# Substitutions in an antibody Fv modelled against the toxin RelE

The target was the addiction module toxin RelE from Candidatus Roizmanbacteria: MYSIYLYKSRTDRPIIEKFIDSMDKDMQVRVRNAMRLLQTYGLVLLHNDFVRKIHQHPDIYELRLKGSIHIRLLFFLYNHSSFVIVHGYIKKSQKLPRRDIDIALKRVREFE

The starting design was an antibody Fv: VH: QVQLQQSGPELVRPGASVKMSCKASGYTITVRPIHWVKQRPGQALEWIGMIFQHYDKLTLNQKFRGKATLNVDKSSNTAYMQLSSLTSEDSAVYYCARLDVKKHYWGQGTTLTVSS VL: DIQMTQSPASLSASVGETVTITCRASENIGSQLTWYQQKQGKSPQLLVYNAKSLAEGVPSRFSGSGSGTQFSLKINSLQPEDFGGYFCQHETPTSLTFGGGTKLEVK

Predicted structure:
Amino acid sequence: MYSIYLYKSRTDRPIIEKFIDSMDKDMQVRVRNAMRLLQTYGLVLLHNDFVRKIHQHPDIYELRLKGSIHIRLLFFLYNHSSFVIVHGYIKKSQKLPRRDIDIALKRVREFE
Amino acid sequence: QVQLQQSGPELVRPGASVKMSCKASGYTITVRPIHWVKQRPGQALEWIGMIFQHYDKLTLNQKFRGKATLNVDKSSNTAYMQLSSLTSEDSAVYYCARLDVKKHYWGQGTTLTVSS
Amino acid sequence: DIQMTQSPASLSASVGETVTITCRASENIGSQLTWYQQKQGKSPQLLVYNAKSLAEGVPSRFSGSGSGTQFSLKINSLQPEDFGGYFCQHETPTSLTFGGGTKLEVK
Repeated sequence: MYSIYLYKSRTDRPIIEKFIDSMDKDMQVRVRNAMRLLQTYGLVLLHNDFVRKIHQHPDIYELRLKGSIHIRLLFFLYNHSSFVIVHGYIKKSQKLPRRDIDIALKRVREFE
Repeated sequence: QVQLQQSGPELVRPGASVKMSCKASGYTITVRPIHWVKQRPGQALEWIGMIFQHYDKLTLNQKFRGKATLNVDKSSNTAYMQLSSLTSEDSAVYYCARLDVKKHYWGQGTTLTVSS
Repeated sequence: DIQMTQSPASLSASVGETVTITCRASENIGSQLTWYQQKQGKSPQLLVYNAKSLAEGVPSRFSGSGSGTQFSLKINSLQPEDFGGYFCQHETPTSLTFGGGTKLEVK
């Protein structure tokens, strides 16, 4: 069992909450249900298409939601029992999301 | 280098209160949880609680409710623990710690002696 | 609350021997198990995280194993610096739980 924290900037801006709130209600429910699975199973979800490792040193993971729009939440294991979701975006292509990875990296390093 | 420097040893009488400190260097103390741990001589470690100021999270072991109070002062980059209503059972070494997944940072410990 | 039962409480061994310390969780904790070394009068030091992963700088003679409720720390070919205390630990979002500890003493 894990806790999930949503990134907020040093000026306390709730960036991830705003990203989620910008979606319709059905999609918000799907995102929150996906986060509950991460809360329950953690990185065991790497054994399926639900979670993917997208960076190493530091390790950053991607929580993947498919549907009418393809949502990606980037997160890291903050301590032994907690994740922080540091970035959210809508996947529009098959290309590696370098900009989104760079955003996530900067935010992860704020906790170092 | 991340370091946690704890305050010096304390000798106090039963019924008193004591406040000990844990100063962080090499990082901003609010961005990670700080844990407090008790260890009596020759005995196991016992978790007191943690404070994660960035998310306004404070969790205490139920055993220490009413005994321990945890605070963080961002301006001095220091965590504090106050122990109240001291008894001989509170005589121990107390540690503060930052417990990341792959690295742990422990203070050197503060020895508290409660003597009548 | 999850209880961690560690055994043995004390263990005598000679340099060069191989020893195993065990830790049992009262319920399934997956691989969320940490091992520490603690020398007399010193702070705990991380040895193993996630049941099996060695922390940076830990010699390869140390190994962790297990999942679920049963976990082991093995020390191959003991060195003089390995004598001291060893603890297992489990973390949840609301608690840290430590095992009772094992004192590893020179025979």

The site combined the target's N-terminal region (M1 to K8), a strand and adjoining loop (L77 to S81), the loop residue D59 and the helical residue F111. The heavy-chain CDRs lay against Y5, K8, Y78, H80 and their neighbours, while the light chain met the first few residues, H80 and S81.

Antibody residues are labelled heavy or light and numbered sequentially along each chain, and unlabelled residues belong to the target. All structures and effects were computed, and none was confirmed by experiment. Each variant was compared with the working design, the best found up to that point.

## Heavy P33D

Heavy P33D, in CDR-H1, was computed to be strongly favorable and entered the working design. The proline had only packed against Y78. Aspartate kept that contact, hydrogen-bonded through its side chain to Y78 and N79, and bonded to Y78 through its backbone. The gain plausibly came from supplying polar partners for these residues, including the backbone NH that proline lacks.

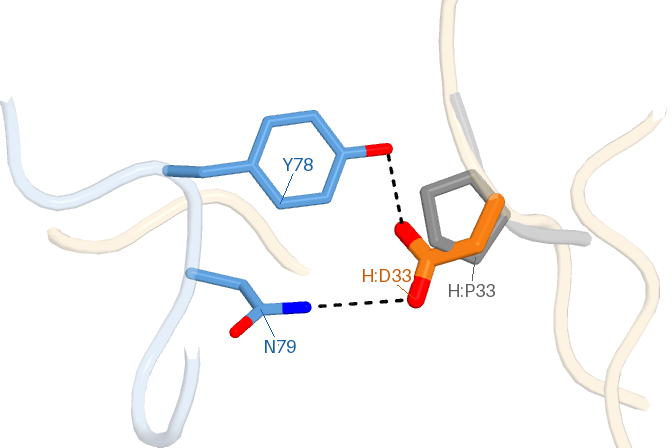
Heavy P33D beside Y78 and N79, with the old side chain in gray, the new one in orange and target residues in blue. Each close-up shows one of several predicted models, with close polar atoms joined by dashes; the description keeps to bonds found in a majority of the models.

## Heavy Y55F

Heavy Y55F, in CDR-H2, ranked lower and was set aside. Phenylalanine still lay against Y5, L6 and K8 and also reached F111, but without a hydroxyl it lost the hydrogen bond to the L6 backbone. In this setting, the added packing and a new salt bridge from heavy D56 to K8 apparently did not compensate.

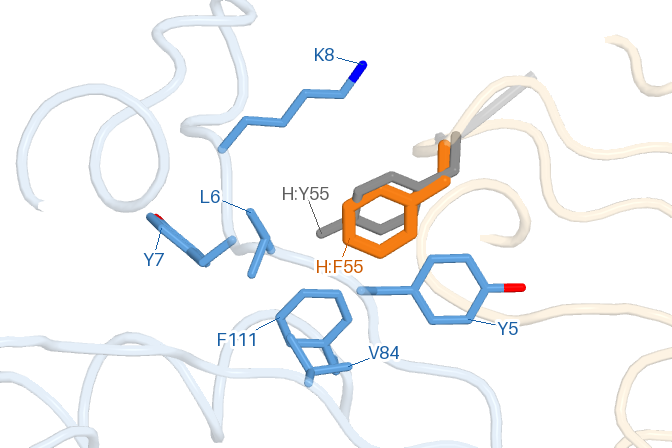
Heavy Y55F with Y5, L6, K8 and F111.

## Heavy D100I

Heavy D100I, in CDR-H3, came out far behind in the prediction. The backbone of the aspartate had hydrogen-bonded to H80, whereas isoleucine packed against Y78 instead. Heavy R32 also lost its bond to the Y78 backbone, and heavy V31 left F111, suggesting that the hydrophobic side chain disturbed neighbouring CDR-H1.

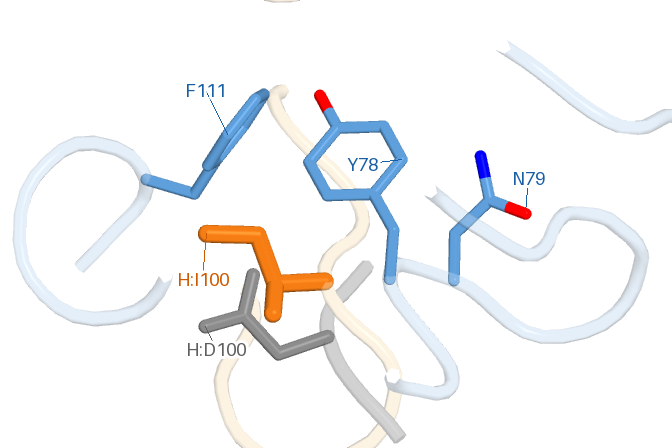
Heavy D100I near Y78, N79 and F111.

## Light P93Y

With light P93Y, in CDR-L3, the design ranked much lower. Proline had rested against Y2, S3 and S81. Tyrosine contacted M1, Y2 and S3 but not S81, and light Q32 lost a hydrogen bond to the M1 backbone. The large ring probably fitted poorly between the target's N-terminus and the S81 loop.

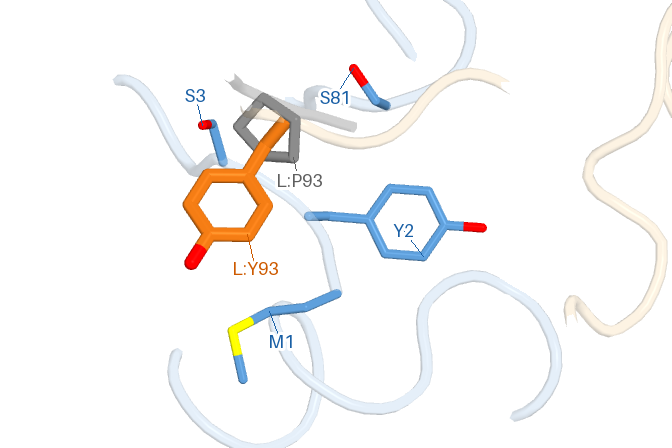
Light P93Y among M1, Y2, S3 and S81.

## Heavy V101F

The CDR-H3 substitution heavy V101F was computed to be unfavorable. Phenylalanine retained valine's packing on L77 and N79 and extended to H80, but the backbone hydrogen bond from heavy D100 to H80 disappeared. The extra bulk may have shifted the loop out of bonding position.

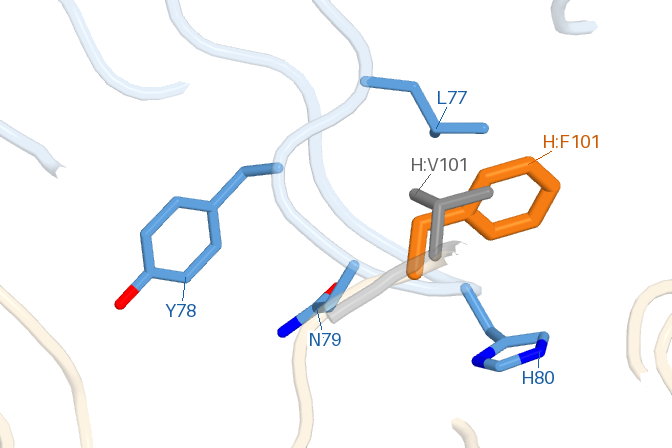
Heavy V101F facing L77, N79 and H80.

## Heavy D100L

Heavy D100L ranked far below the working design. Like isoleucine, leucine traded the backbone bond to H80 for contact with Y78, and heavy R32 and heavy D33 each lost a hydrogen bond to Y78. Because the two isomers behaved alike, the likely problem was replacing a small polar residue with a larger hydrophobic one, whatever its branching.

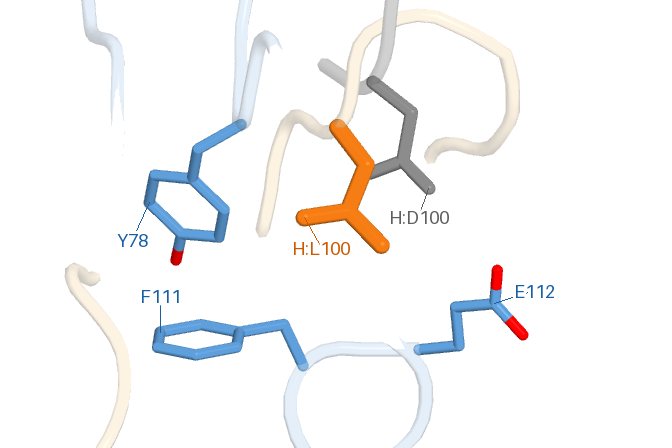
Heavy D100L with Y78, F111 and E112.

## Heavy Y55E

The prediction placed heavy Y55E far behind. Glutamate kept only the contact with Y5, giving up tyrosine's packing on L6 and K8 and its bond to the L6 backbone. Heavy H54 also lost its hydrogen bonds to K8. A flexible, charged side chain seemed a poor replacement for a ring on this largely hydrophobic patch, even with a lysine nearby.

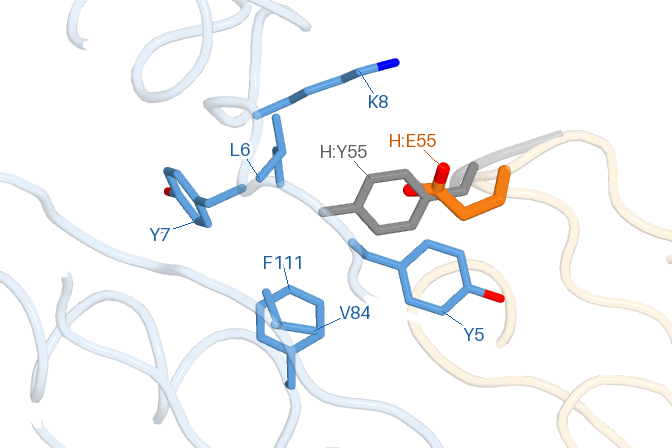
Heavy Y55E alongside Y5, L6 and K8.

## Light P93T

Light P93T was unfavorable in the calculation, though less so than tyrosine. Threonine touched only S3, leaving proline's contacts with Y2 and S81 unfilled. Both replacements had lost S81, which suggested that proline's compact ring, and perhaps its restraint of the backbone, suited this spot.

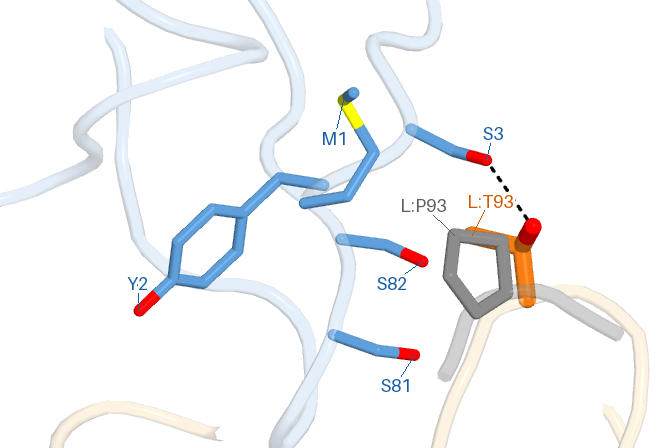
Light P93T next to Y2, S3 and S81.

## Heavy F52V

Heavy F52V, in CDR-H2, left the ranking essentially unchanged and was not retained. Phenylalanine had packed against Y5 and Y78, whereas valine only grazed Y78. Nearby, heavy V31 gained a backbone bond to Y78 while heavy D33 lost its side-chain contacts with it. The ring appeared dispensable, perhaps because adjustments around the smaller residue offset the lost packing.

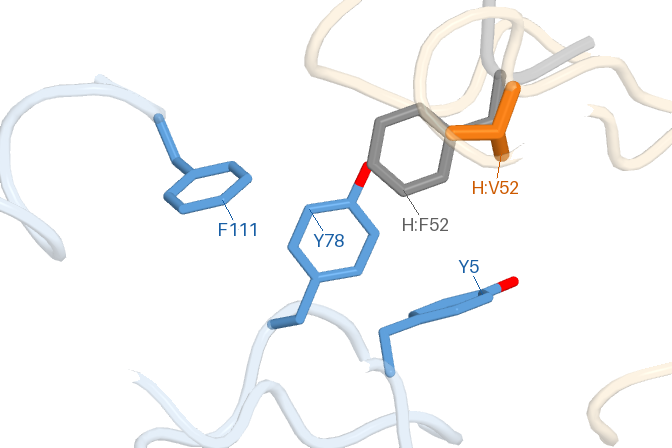
Heavy F52V near Y5, Y78 and F111.

## Heavy R32F

In CDR-H1, heavy R32F was computed to be strongly unfavorable. Phenylalanine packed against Y78 and F111 as arginine had, but could not reproduce its hydrogen bond to the Y78 backbone. The salt bridge from heavy K102 to D59 was lost too. Packing alone therefore seemed insufficient at this position.

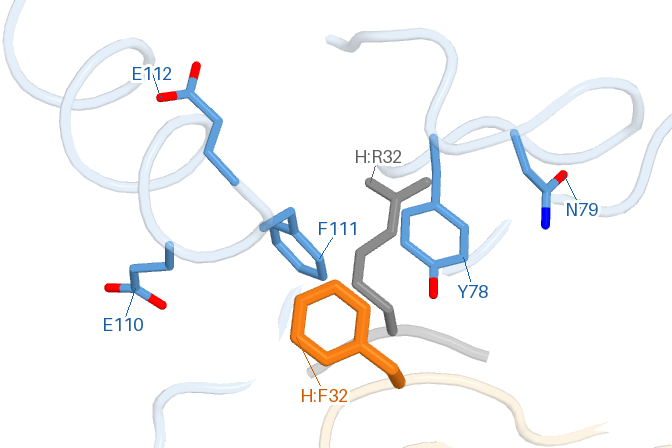
Heavy R32F with Y78 and F111.

## Heavy H54E

Heavy H54E, in CDR-H2, ranked much lower, and the complex could not be modelled with confidence. Histidine had lain against K8 and hydrogen-bonded to it through both backbone and side chain. Glutamate might have been expected to pair with the lysine, but without a reliable structure the cause of the drop remained unclear.

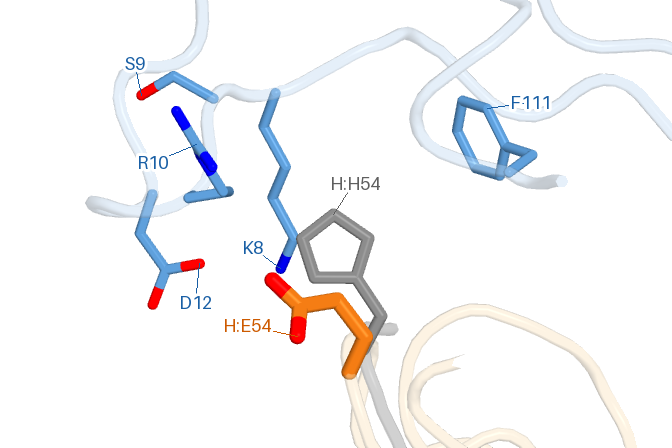
Heavy H54E, overlaid on the working design's pose, near K8, S9, R10 and F111.

## Heavy V101H

Heavy V101H came out behind in the prediction. Histidine preserved the packing on L77 and N79, yet the bond between the heavy D100 backbone and H80 was again lost. A polar ring and a nonpolar ring had the same effect, pointing to size or shape as the constraint.

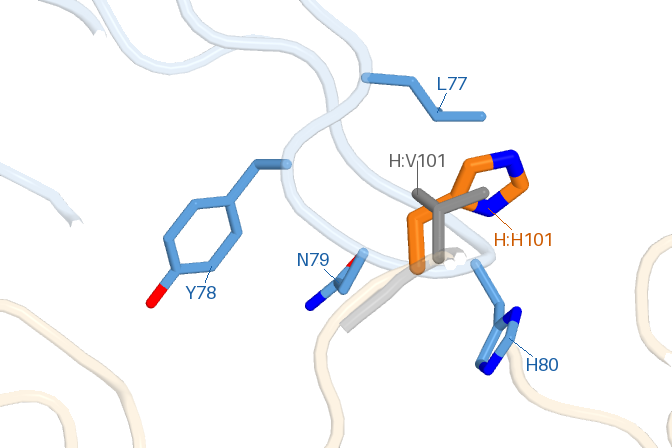
Heavy V101H beside L77, N79 and H80.

## Heavy F52I

Heavy F52I ranked higher and joined heavy P33D in the working design. Unlike valine, isoleucine maintained packing on both Y5 and Y78. As with valine, heavy V31 gained a backbone bond to Y78, heavy V101 reached H80, and heavy D33 gave up its side-chain contacts with Y78. Isoleucine may have been small enough to permit this rearrangement while still spanning the tyrosines.

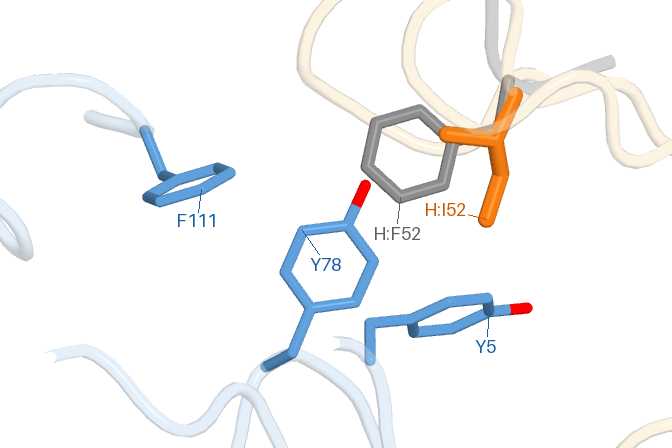
Heavy F52I with Y5, Y78 and F111.

## Heavy R32S

Heavy R32S was computed to be highly unfavorable and yielded no dependable binding geometry. Serine is probably too short to replace arginine's packing on Y78 and F111 or its bond to the Y78 backbone. Taken with the phenylalanine variant, this suggested a need for both reach and a hydrogen-bond donor.

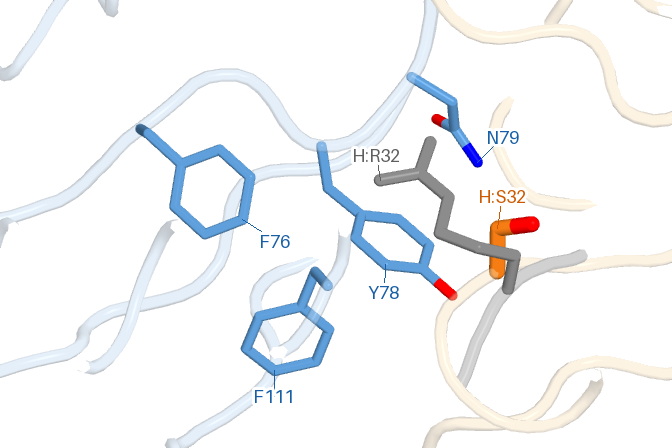
Heavy R32S, overlaid on the working design's pose, near Y78, N79 and F111.

## Heavy D33L

The design carrying heavy D33L ranked lower. At this stage aspartate bonded to Y78 through its backbone and to N79 through its side chain. Leucine did neither and made only marginal contact with N79. Since leucine also has a backbone NH, removing proline was probably not the whole benefit of aspartate, and a small polar side chain seemed to matter as well.

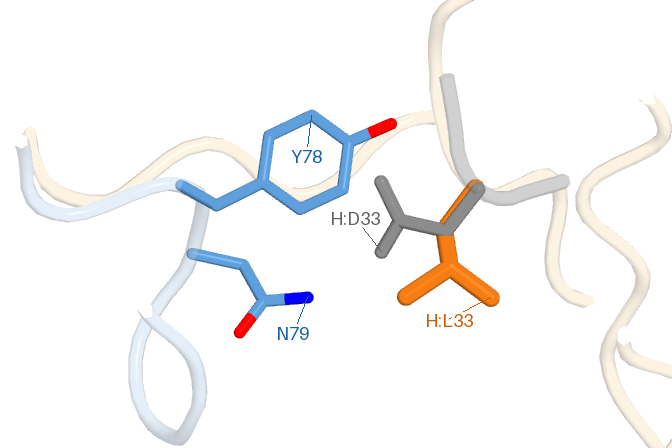
Heavy D33L facing Y78 and N79.

## Heavy Y55F with heavy I52 present

On the updated working design, heavy Y55F came out ahead in the prediction and was retained. The hydrogen bond to L6 was lost as before, and the salt bridge from heavy D56 to K8 again appeared. This time, however, the ring left L6 and K8 and settled against Y5, Y78, V84 and F111. Heavy D33 lost its bond to N79.

The two backgrounds differed only by heavy F52I, so the reversal depended on that substitution. The smaller residue plausibly made room for phenylalanine to enter a hydrophobic cluster, repaying the loss of the hydroxyl.

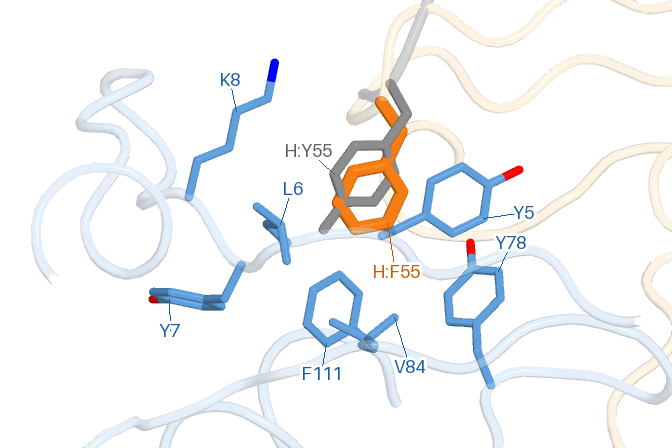
Heavy Y55F among Y5, L6, K8, Y78, V84 and F111.

## Heavy F55A

Heavy F55A fell far behind in the prediction. Alanine still touched Y5 but no longer reached Y78, V84 or F111, and heavy V31 and heavy D33 lost their backbone bonds to Y78. As with glutamate, removing the ring probably left this patch underfilled.

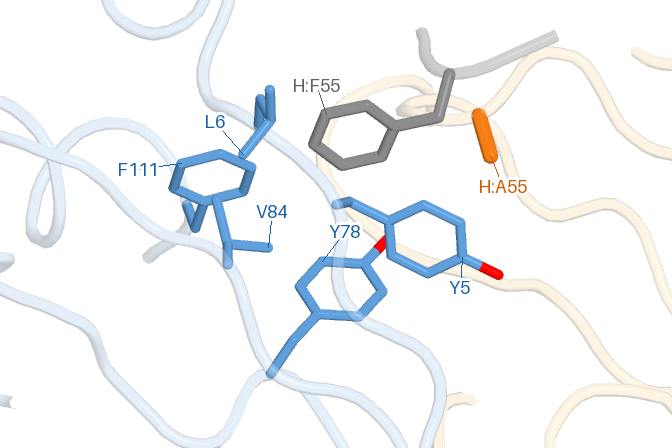
Heavy F55A with Y5, Y78, V84 and F111.

## Light Q32N

Light Q32N, in CDR-L1, ranked about level with the working design and was not adopted. The shorter amide kept the hydrogen bond to the H80 backbone but lost the packing on Y2. That packing apparently contributed little, or was offset by renewed contact between heavy V101 and H80.

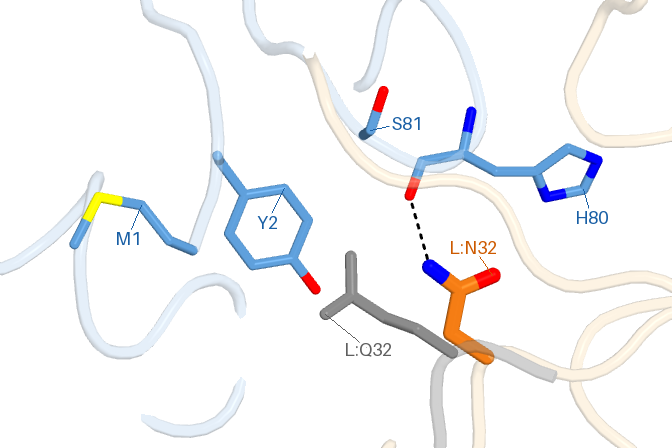
Light Q32N near Y2 and H80.

## The final design

The best design carried heavy P33D/F52I/Y55F: VH: QVQLQQSGPELVRPGASVKMSCKASGYTITVRDIHWVKQRPGQALEWIGMIIQHFDKLTLNQKFRGKATLNVDKSSNTAYMQLSSLTSEDSAVYYCARLDVKKHYWGQGTTLTVSS VL: DIQMTQSPASLSASVGETVTITCRASENIGSQLTWYQQKQGKSPQLLVYNAKSLAEGVPSRFSGSGSGTQFSLKINSLQPEDFGGYFCQHETPTSLTFGGGTKLEVK

It ranked far higher than the starting design, and its interface was predicted with confidence.

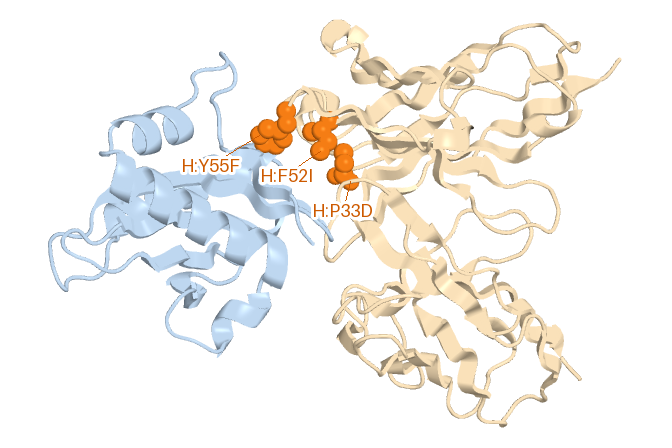
The final complex, with the target in pale blue, the antibody in pale orange and the side chains that differ from the start as orange spheres.

## What the target wants from a binder

The predictions favored hydrophobic packing on Y5, Y78, V84 and F111, bordered by hydrogen bonds. The best arrangement paired isoleucine at heavy 52 with phenylalanine at heavy 55. Heavy 55 needed an aromatic ring, and tyrosine was preferred while heavy 52 remained phenylalanine, so these positions were best chosen together.

Around Y78, the models favored a long hydrogen-bond donor, arginine, at heavy 32 and a small polar residue, aspartate, at heavy 33, although only the latter's backbone bond persisted in the final model. Histidine was preferred to glutamate at heavy 54, against K8. Along L77 to S81, the preferred residues were compact: aspartate at heavy 100, valine at heavy 101 and proline at light 93. Either amide served at light 32. Heavy D56, K102 and H104 and light E91 and T92 made further polar contacts, but were never varied.

The predictions disfavored glutamate at heavy 54 or 55, truncation at heavy 32 or 55, and bulky rings at heavy 101 or light 93. They also disfavored large hydrophobic residues at heavy 32, 33 and 100, where each such substitution cost hydrogen bonds to the stretch from Y78 to H80.